Side-chain edits to a nanobody against an Anaerobacillus Fe-S oxidoreductase

A site made of β-strands and adjoining loops poses a mixed chemical problem when hydrophobic side chains lie among charged ones. A binder has to cover the nonpolar surface while compensating any polar groups it removes from water. The Fe-S oxidoreductase from Anaerobacillus presented such a site to a 118-residue nanobody. All structures and binding effects described here were predicted by computation, and none was measured.

Target sequence: MALNLRMDHKTKTWIKKKGNYLTIKTVRVAGCCVGRPIDLLTKVGKPNELKMFHQISLDDITVYVQKGVNFKNDQITLNLFGIGLFKIITAEATSRF

Starting nanobody: QVQLQESGGGLVQPGGSLRLSCAASGSTSGIIMSGWYRQVPGKERELVATIAGRSNTSFADSARGRFTISRGNAKNTVYLQMNNLKPEDTAVYYCWSLLRGVFNYQTWGQGTQVTVSS

Here is the predicted structure of the unmutated complex.
């Protein structure tokens, strides 16, 4: 089973500028209801414990996604937000359950 | 951690207006952006509007010109004013916040139903 990462060109370019690594983990597992948004955390860089994460390669970018969470359609979407002088990547997904 | 609670949804006729409210509680000092998503069953969530600080706003094309977003003065409250509502606006509306820290993360509320029907 492979996770599908969706992101636009500007998001991809920014990750490449920052060293080609992104870590995605959860604050909490989604509740009982299908279709609810999941709280996802992002950090530029590698995680401390690689074995807790799936490793996904996309256009020379490596994305680490925390194991143990089931996503609807096996899909995670990445977006880039600009806030003042900073850019922030967010991850968005829906609980399969 | 931050908890978000929406209110103000309901049934409205085409052309009508609704005002959604979102109250944030918990560790709200990390919130750097707030906004609203909506979701029609069977479709992906779509971003409707965002606000950063007092007045840095952004809108999806489908909402531009009809919706406004604002922040309450004394509270961690965000409003979405929806005018000239159309059947296509029928969805569950989720309050949303973006938090900055060692990890950046986003969270959503439980959702409030908006139904636009004659």
């Amino acid at each position: 089973m492979a996770l599908n990462l969706r992101m636009d060109h500007k998001t991809k370019t920014w990750i490449k500028k920052k060293g080609n690594y992104l870590t995605i983990k959860t604050v909490r597992v989604a509740g009982c209801c299908v279709g609810r948004p999941i709280d996802l955390l992002t950090k530029v860089g590698k995680p401390n414990e690689l074995k807790m994460f799936h490793q996904i390669s996309l256009d020379d970018i490596t994305v680490y996604v925390q194991k143990g969470v089931n996503f609807k359609n096996d899909q995670i979407t990445l977006n880039l937000f600009g806030i003042g002088l900073f850019k922030i990547i967010t991850a968005e997904a829906t609980s399969r359950f | 951690q931050v908890q978000l609670q929406e209110s103000g949804g309901g049934l409205v006729q085409p052309g009508g207006s609704l005002r959604l409210s979102c109250a944030a509680s918990g560790s709200t000092s990390g919130i750097i952006m707030s906004g609203w998503y909506r979701q029609v069953p069977g479709k992906e969530r779509e971003l409707v509007a965002t606000i950063a600080g007092r007045s840095n706003t952004s809108f999806a094309d489908s909402a531009r010109g009809r919706f406004t977003i604002s922040r309450g003065n004394a509270k961690n409250t965000v409003y979405l004013q929806m005018n000239n509502l159309k059947p296509e606006d029928t969805a569950v509306y989720y309050c949303w916040s973006l938090l900055r820290g060692v990890f950046n993360y986003q969270t959503w509320g439980q959702g409030t139903q908006v139904t636009v029907s004659s």

Residues are numbered sequentially along each chain, without an antibody numbering scheme. Target residues are labelled as such, and all others belong to the nanobody. Most starting contacts came from the third binding loop, CDR3, with others from CDR1 and the framework. Each design was made from, and compared with, the best one so far, called the parent.

The first design, Leu98Glu/Phe103Trp/Asn104Phe/Gln106Tyr, altered CDR3. Leu98 had touched target Ile88 and Thr90, and Phe103 target Lys25, Leu41, Thr42 and Lys43, while Asn104 and Gln106 had hydrogen-bonded to target Thr42 and Ala91, respectively. The main finding was that the predicted interaction weakened greatly. No reliable pose emerged. A carboxylate beside target Ile88 may have been costly, but the four effects could not be separated.

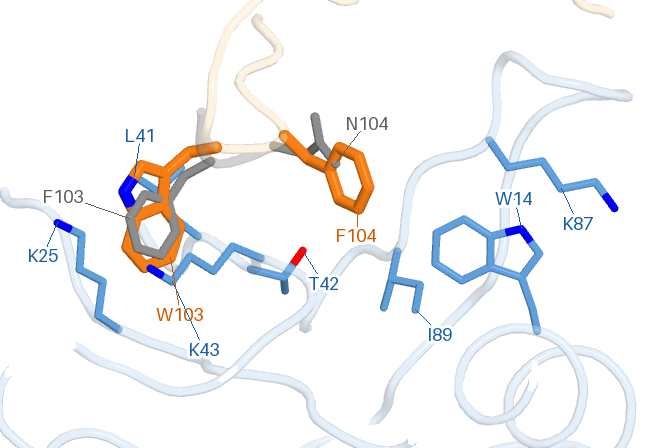
Phe103Trp/Asn104Phe near target Lys25, Leu41, Thr42 and Lys43, with old side chains gray, new ones orange and target residues blue. These views use one predicted model apiece and draw its polar contacts as dashes; the text follows the consensus of the predictions, so the two can differ.

Leu98Ile changed the branching of the side chain resting on target Ile88 and Thr90. It probably left the nanobody binding about as tightly in the model, and was not kept. Ile98 held both contacts and added target Phe81, while Met33 lost target Ile83, so gain and loss may have cancelled.

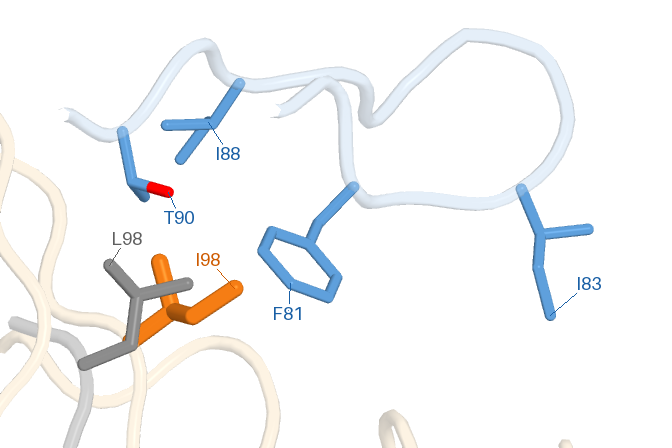
Leu98Ile with target Phe81, Ile83, Ile88 and Thr90.

Leu98Pro/Arg100Leu replaced the same leucine along with an arginine that had lain against target Phe86 and Ile88. Set against the parent, this variant was a weaker predicted binder. Its placement was uncertain. Proline may have distorted the CDR3 backbone, although losing the arginine could also have mattered.

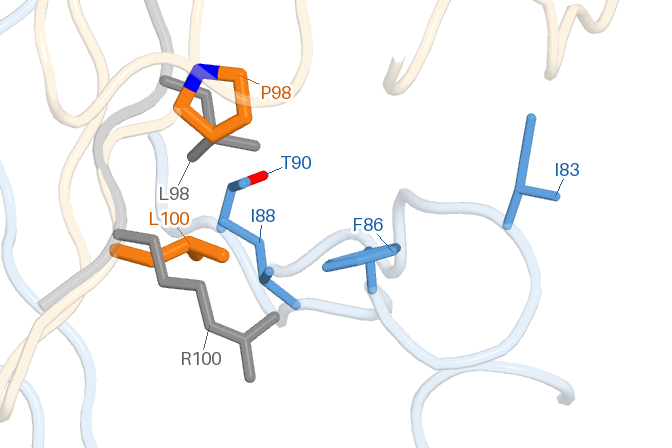
Leu98Pro/Arg100Leu with target Ile83, Phe86, Ile88 and Thr90.

Phe103Tyr/Tyr105Val altered two aromatic residues that both contacted target Leu41. Here the edits lowered predicted binding, and the new contacts could not be assigned. Valine may have been too short to cover the target leucine, or the added hydroxyl at position 103 may have fitted poorly.

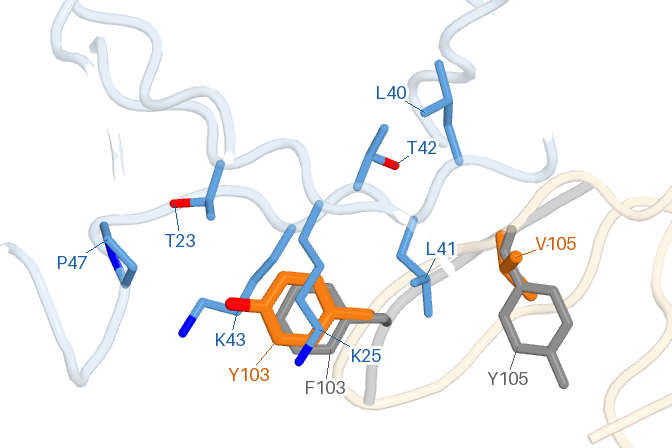
Phe103Tyr/Tyr105Val with target Lys25, Leu41, Thr42 and Lys43.

Phe103Trp, on its own, enlarged the ring lying across target Lys25, Leu41, Thr42 and Lys43. Compared with the parent, it was predicted to enhance affinity, and this design became the new parent. The indole kept all four contacts and also reached target Thr23. Its broader face probably covered more of the nonpolar parts of these side chains, outweighing the loss of the Met33 contact with target Ile83 and of one hydrogen bond between Asn104 and target Thr42.

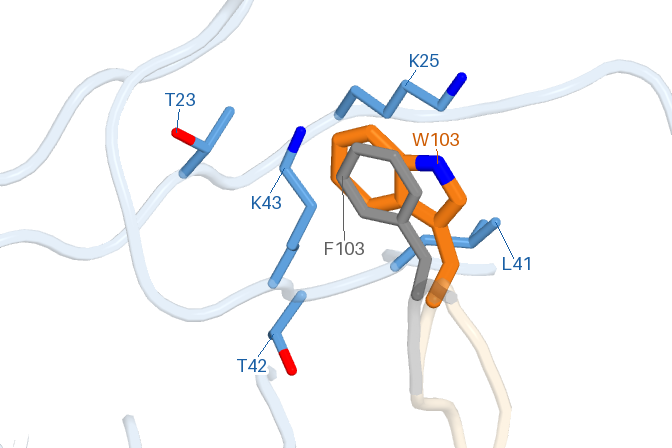
Phe103Trp with target Thr23, Lys25, Leu41, Thr42 and Lys43.

Asn104Pro/Tyr105Phe edited an asparagine that paired backbone to backbone with target Thr42 and touched target Ile88, and a tyrosine on target Leu41. The variant's modelled grip loosened greatly, with no dependable pose. Proline lacks an amide hydrogen and suits strand-like pairing poorly, making it the likelier cause, though it was not tested alone.

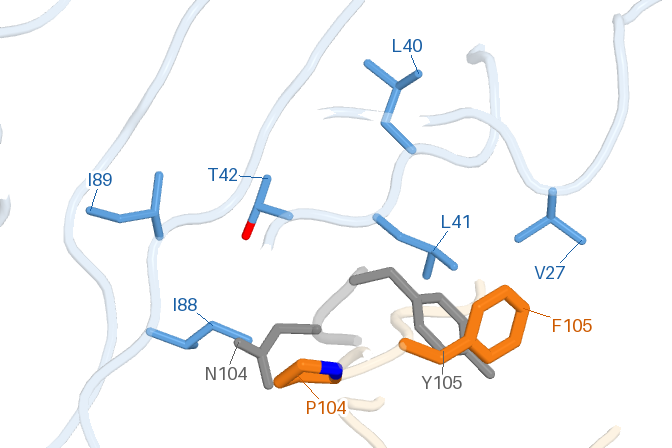
Asn104Pro/Tyr105Phe with target Leu41, Thr42 and Ile88.

Trp103Glu put an acid in place of the indole, whose contacts included target Lys25 and Lys43. The central result was a much weaker predicted interaction. No settled complex was obtained. Although two lysines might seem to invite a negative charge, their methylene chains probably served here as a surface for the ring.

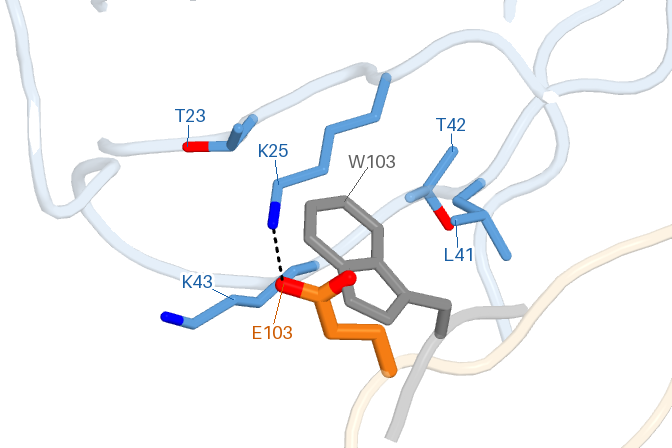
Trp103Glu with target Thr23, Lys25, Leu41 and Lys43.

The next design was Ala52Lys/Leu98Phe/Leu99Ser/Thr107Asp. In the parent, Leu98 sat against target Phe81, Ile88 and Thr90, whereas Ala52 of CDR2, Leu99 and Thr107 only grazed target Ile83, Ile88 and Asp39, respectively. The edits probably left the nanobody binding far less tightly, according to the prediction, which gave no trustworthy pose. Crowding by Phe98 and repulsion between Asp107 and target Asp39 were both plausible.

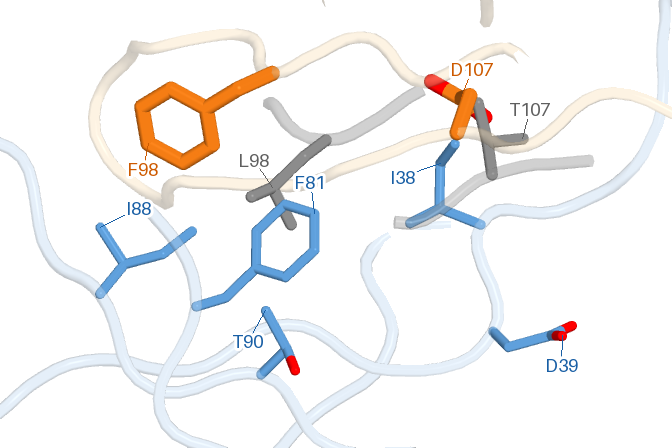
Leu98Phe/Thr107Asp with target Asp39, Phe81, Ile88 and Thr90.

Met33Ile/Tyr105Arg changed a CDR1 methionine that only brushed target Gly82, together with the tyrosine on target Leu41. Relative to the parent, the variant was a stronger predicted binder, and both edits were carried forward. Ile33 settled against target Ile83, and Arg105 still contacted target Leu41, presumably through its aliphatic stem. In the framework, Glu44 gained a salt bridge with target Arg6, and Arg45 hydrogen-bonded to target Ala93 and Thr94, although Leu98 lost target Phe81. Better seating overall may explain the gain, which could not be assigned to either edit.

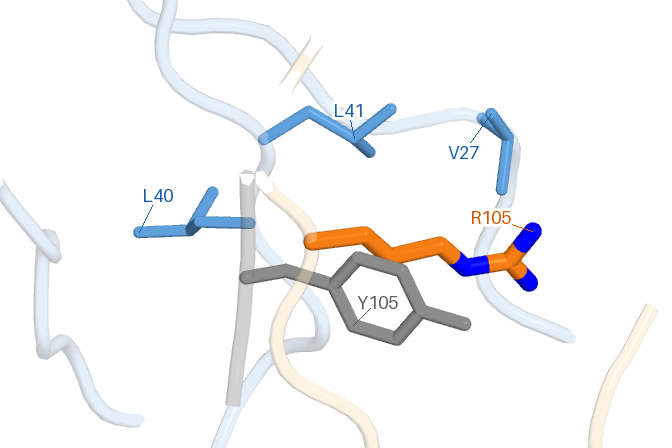
Tyr105Arg with target Val27, Leu40 and Leu41.

Leu99Gln replaced a CDR3 residue that had no persistent target contact. Here the edit raised predicted binding and was retained. Gln99 also made no lasting contact, so the interface contacts did not explain the improvement.

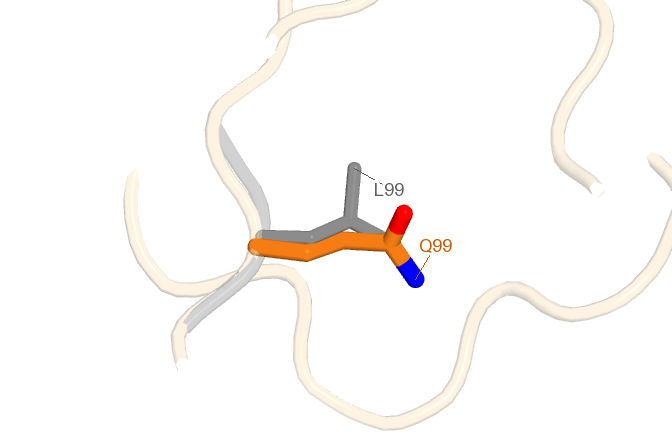
Leu99Gln, with no target residue near enough to be drawn.

Trp103Asp substituted a short acid for the ring covering target Thr23, Lys25 and Leu41 through Lys43. Compared with the parent, it was predicted to reduce affinity sharply. The nanobody could not be placed reliably. As with glutamate, a charge apparently could not make up for the lost aromatic surface.

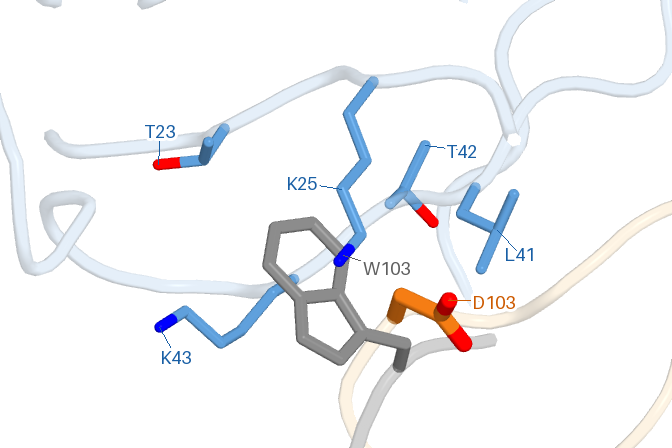
Trp103Asp, laid onto the parent's pose, with target Thr23, Lys25, Leu41 and Lys43.

Leu98Val shortened the side chain touching target Ile88 and Thr90. The computed grip neither tightened nor loosened appreciably, and the parent stayed. Val98 kept both contacts, suggesting that a smaller aliphatic group sufficed. Elsewhere, Thr50 and Asn56 gained target Phe81 and Ile83, respectively, while Ile33 lost target Ile83 and Arg100 lost target Phe86.

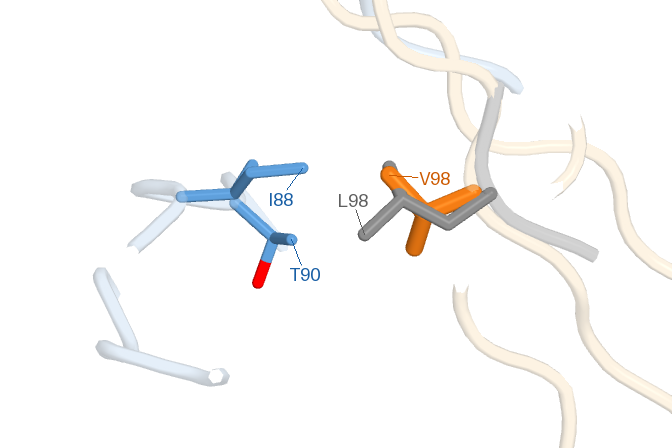
Leu98Val with target Ile88 and Thr90.

Ser29Asp added a charge at a CDR1 position with no stable target contact. The point to note was that it left the predicted interaction essentially alone, and it was not adopted. Asp29 did not engage the target either, which probably accounted for the result.

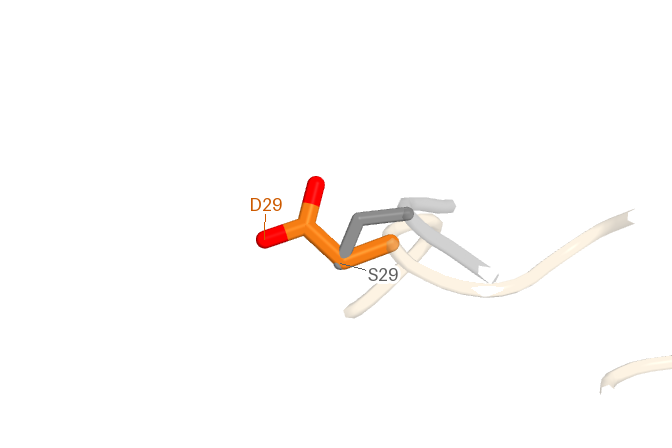
Ser29Asp, with no target residue within drawing distance.

Leu98Ile/Val102Pro edited the leucine on target Ile88 and Thr90 and a valine that skimmed target Thr42 and Lys43. The pair probably left modelled binding about as tight, and the parent was unchanged. Ile98 again added target Phe81, Pro102 only grazed target Lys43, and Gln106 lost target Thr90. Proline may have been tolerated because position 102 lay at the interface rim.

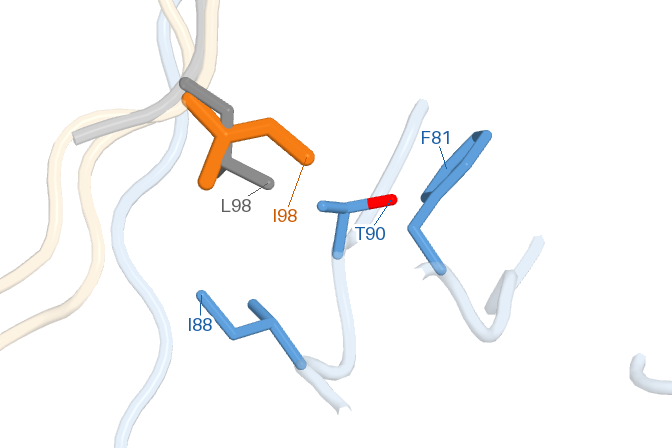
Leu98Ile with target Phe81, Ile88 and Thr90.

Ile32Val/Asn56Asp/Leu98Val/Gln106Ser spanned all three loops. Ile32 had touched target Ile83, Leu98 target Ile88 and Thr90, and Asn56 nothing consistently. Gln106 had lain against target Thr90 and hydrogen-bonded to the backbones of target Leu40 and Ala91. Set against the parent, the variant was a stronger predicted binder, and all four edits were kept. Both valines preserved the earlier contacts, Asp56 made no steady ones, and Ser106 retained only the backbone pairing with target Leu40. These contacts did not explain the gain. Leu98Val alone had been neutral, which pointed to the other edits or their combination.

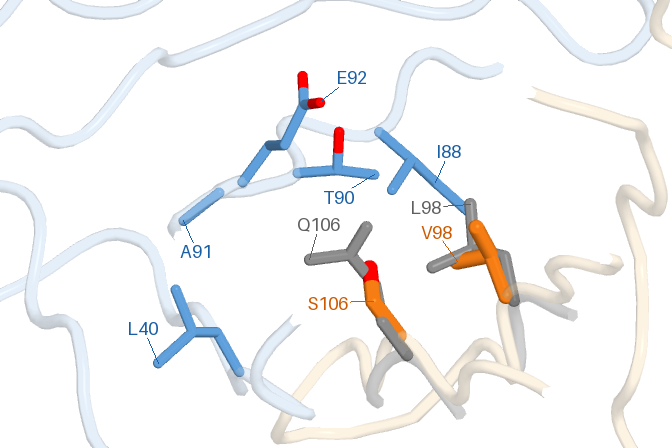
Gln106Ser/Leu98Val with target Leu40, Ile88, Thr90 and Ala91.

Ser106Phe placed a large ring on the residue whose backbone paired with target Leu40. The predicted grip loosened greatly. Phe106 kept the pairing and added target Thr90 and Glu92, while Tyr37 gained a hydrogen bond to target Glu92 and Ala52 a contact with target Ile83. However, Arg45 lost its hydrogen bond to target Ala93, and Trp108 lost both its hydrogen bond to target Ile38 and its packing against target Asp39. The ring probably made room for itself at the expense of more valuable framework contacts.

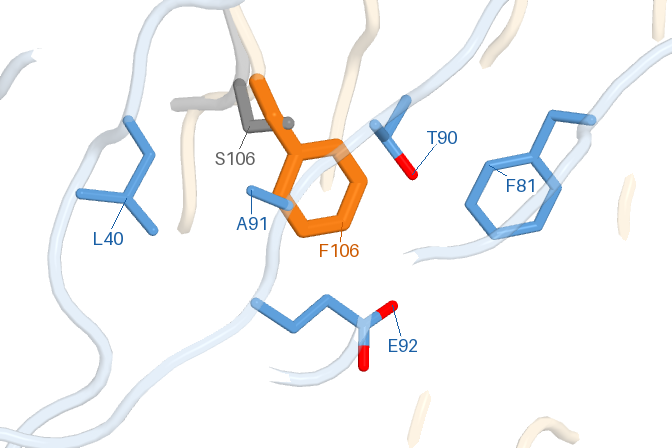
Ser106Phe with target Leu40, Thr90 and Glu92.

Arg105Ala/Ser106Glu truncated the arginine on target Leu41 and put an acid at the position paired with target Leu40. Here the edits lowered predicted binding steeply, leaving no credible pose. Uncovering target Leu41, or bringing negative charge near target Asp39 and Glu92, could have been responsible.

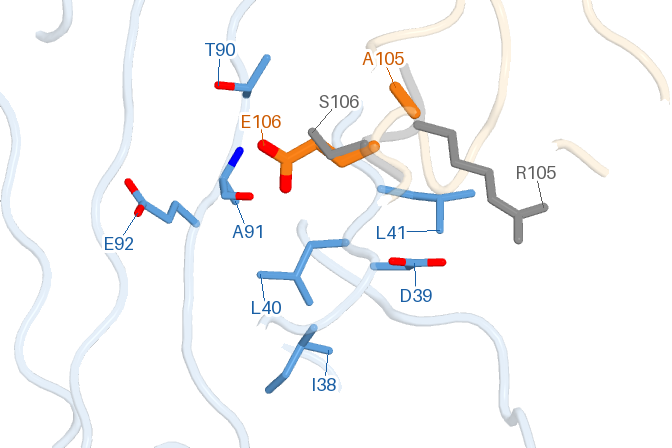
Arg105Ala/Ser106Glu, laid onto the parent's pose, with target Asp39, Leu40, Leu41 and Glu92.

Another design combined Val32Tyr/Arg100Glu/Val102Leu/Asn104Arg. Val32 had contacted target Ile83, Arg100 and Asn104 target Ile88, and Val102, faintly, target Thr42 and Lys43. Compared with the parent, the set was predicted to reduce affinity. Tyr32 reached target Gly82, Phe86 and Ile88, hydrogen-bonding to the phenylalanine's backbone, and Leu102 met target Lys43. Arg104 preserved the asparagine's contacts, including the backbone pairing with target Thr42. Glu100 disengaged, however, and Ile33 traded target Ile83 for Ile88 as nearby packing shifted. Those losses may have outweighed the gains, but no edit was isolated.

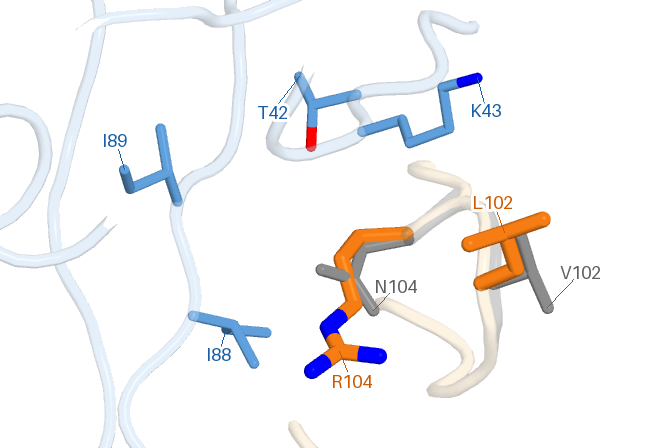
Asn104Arg/Val102Leu with target Thr42, Lys43 and Ile88.

Ile33Leu exchanged the residue on target Phe81 and Ile83 for its isomer. The modelled grip stayed about the same, and the parent was retained. Leu33 touched only target Phe81, perhaps at little cost because Val32 also covered target Ile83.

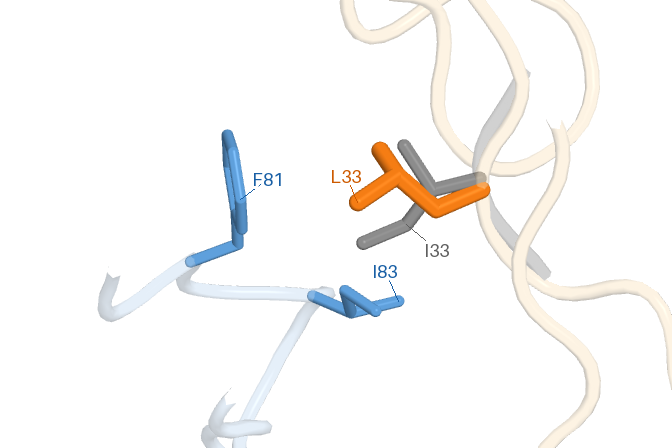
Ile33Leu with target Phe81 and Ile83.

The best design overall carried Ile32Val/Met33Ile/Asn56Asp/Leu98Val/Leu99Gln/Phe103Trp/Tyr105Arg/Gln106Ser. It was predicted to bind far better than the starting nanobody, with a confidently modelled interface.

Final nanobody: QVQLQESGGGLVQPGGSLRLSCAASGSTSGIVISGWYRQVPGKERELVATIAGRSDTSFADSARGRFTISRGNAKNTVYLQMNNLKPEDTAVYYCWSVQRGVWNRSTWGQGTQVTVSS

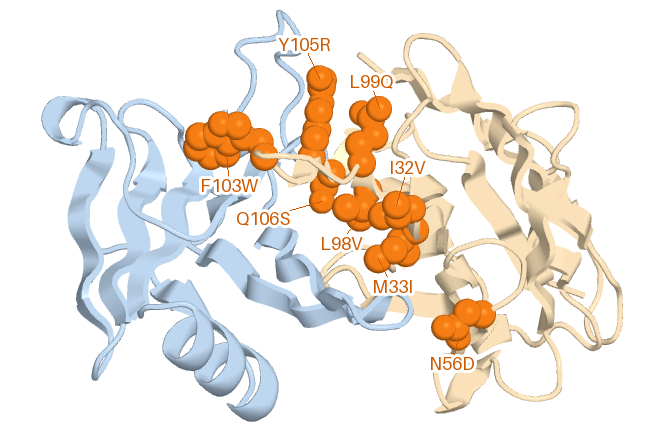
The whole final complex, with the target pale blue, the nanobody pale orange and the side chains that differ from the start as orange spheres.

For this target, the predictions favored a broad aromatic side chain at position 103, with tryptophan covering target Thr23, Lys25 and Leu41 through Lys43. They favored backbone pairing of positions 104 and 106 with target Thr42 and Leu40, and between them a side chain long enough to cover target Leu41, such as Arg105. Modest aliphatic residues at positions 32, 33 and 98 suited the patch of target Phe81, Ile83 and Ile88, with leucine, isoleucine and valine about equivalent at 98. Trp96 and Arg100 covered more of that patch, while framework Glu44, Arg45 and Trp108 engaged target Arg6 and the loops around target Pro37 and Ala93. Glutamine was preferred to leucine at 99, for no evident reason.

The predictions argued most clearly against acids at 103 and a bulky ring at 106. Proline at 98 or 104 and acids at 98, 100, 106 or 107 were also suspect, though they appeared only alongside other edits. Extra contacts did not reliably help, and the predictions favored side chains that fitted while leaving the backbone pairing and framework contacts in place.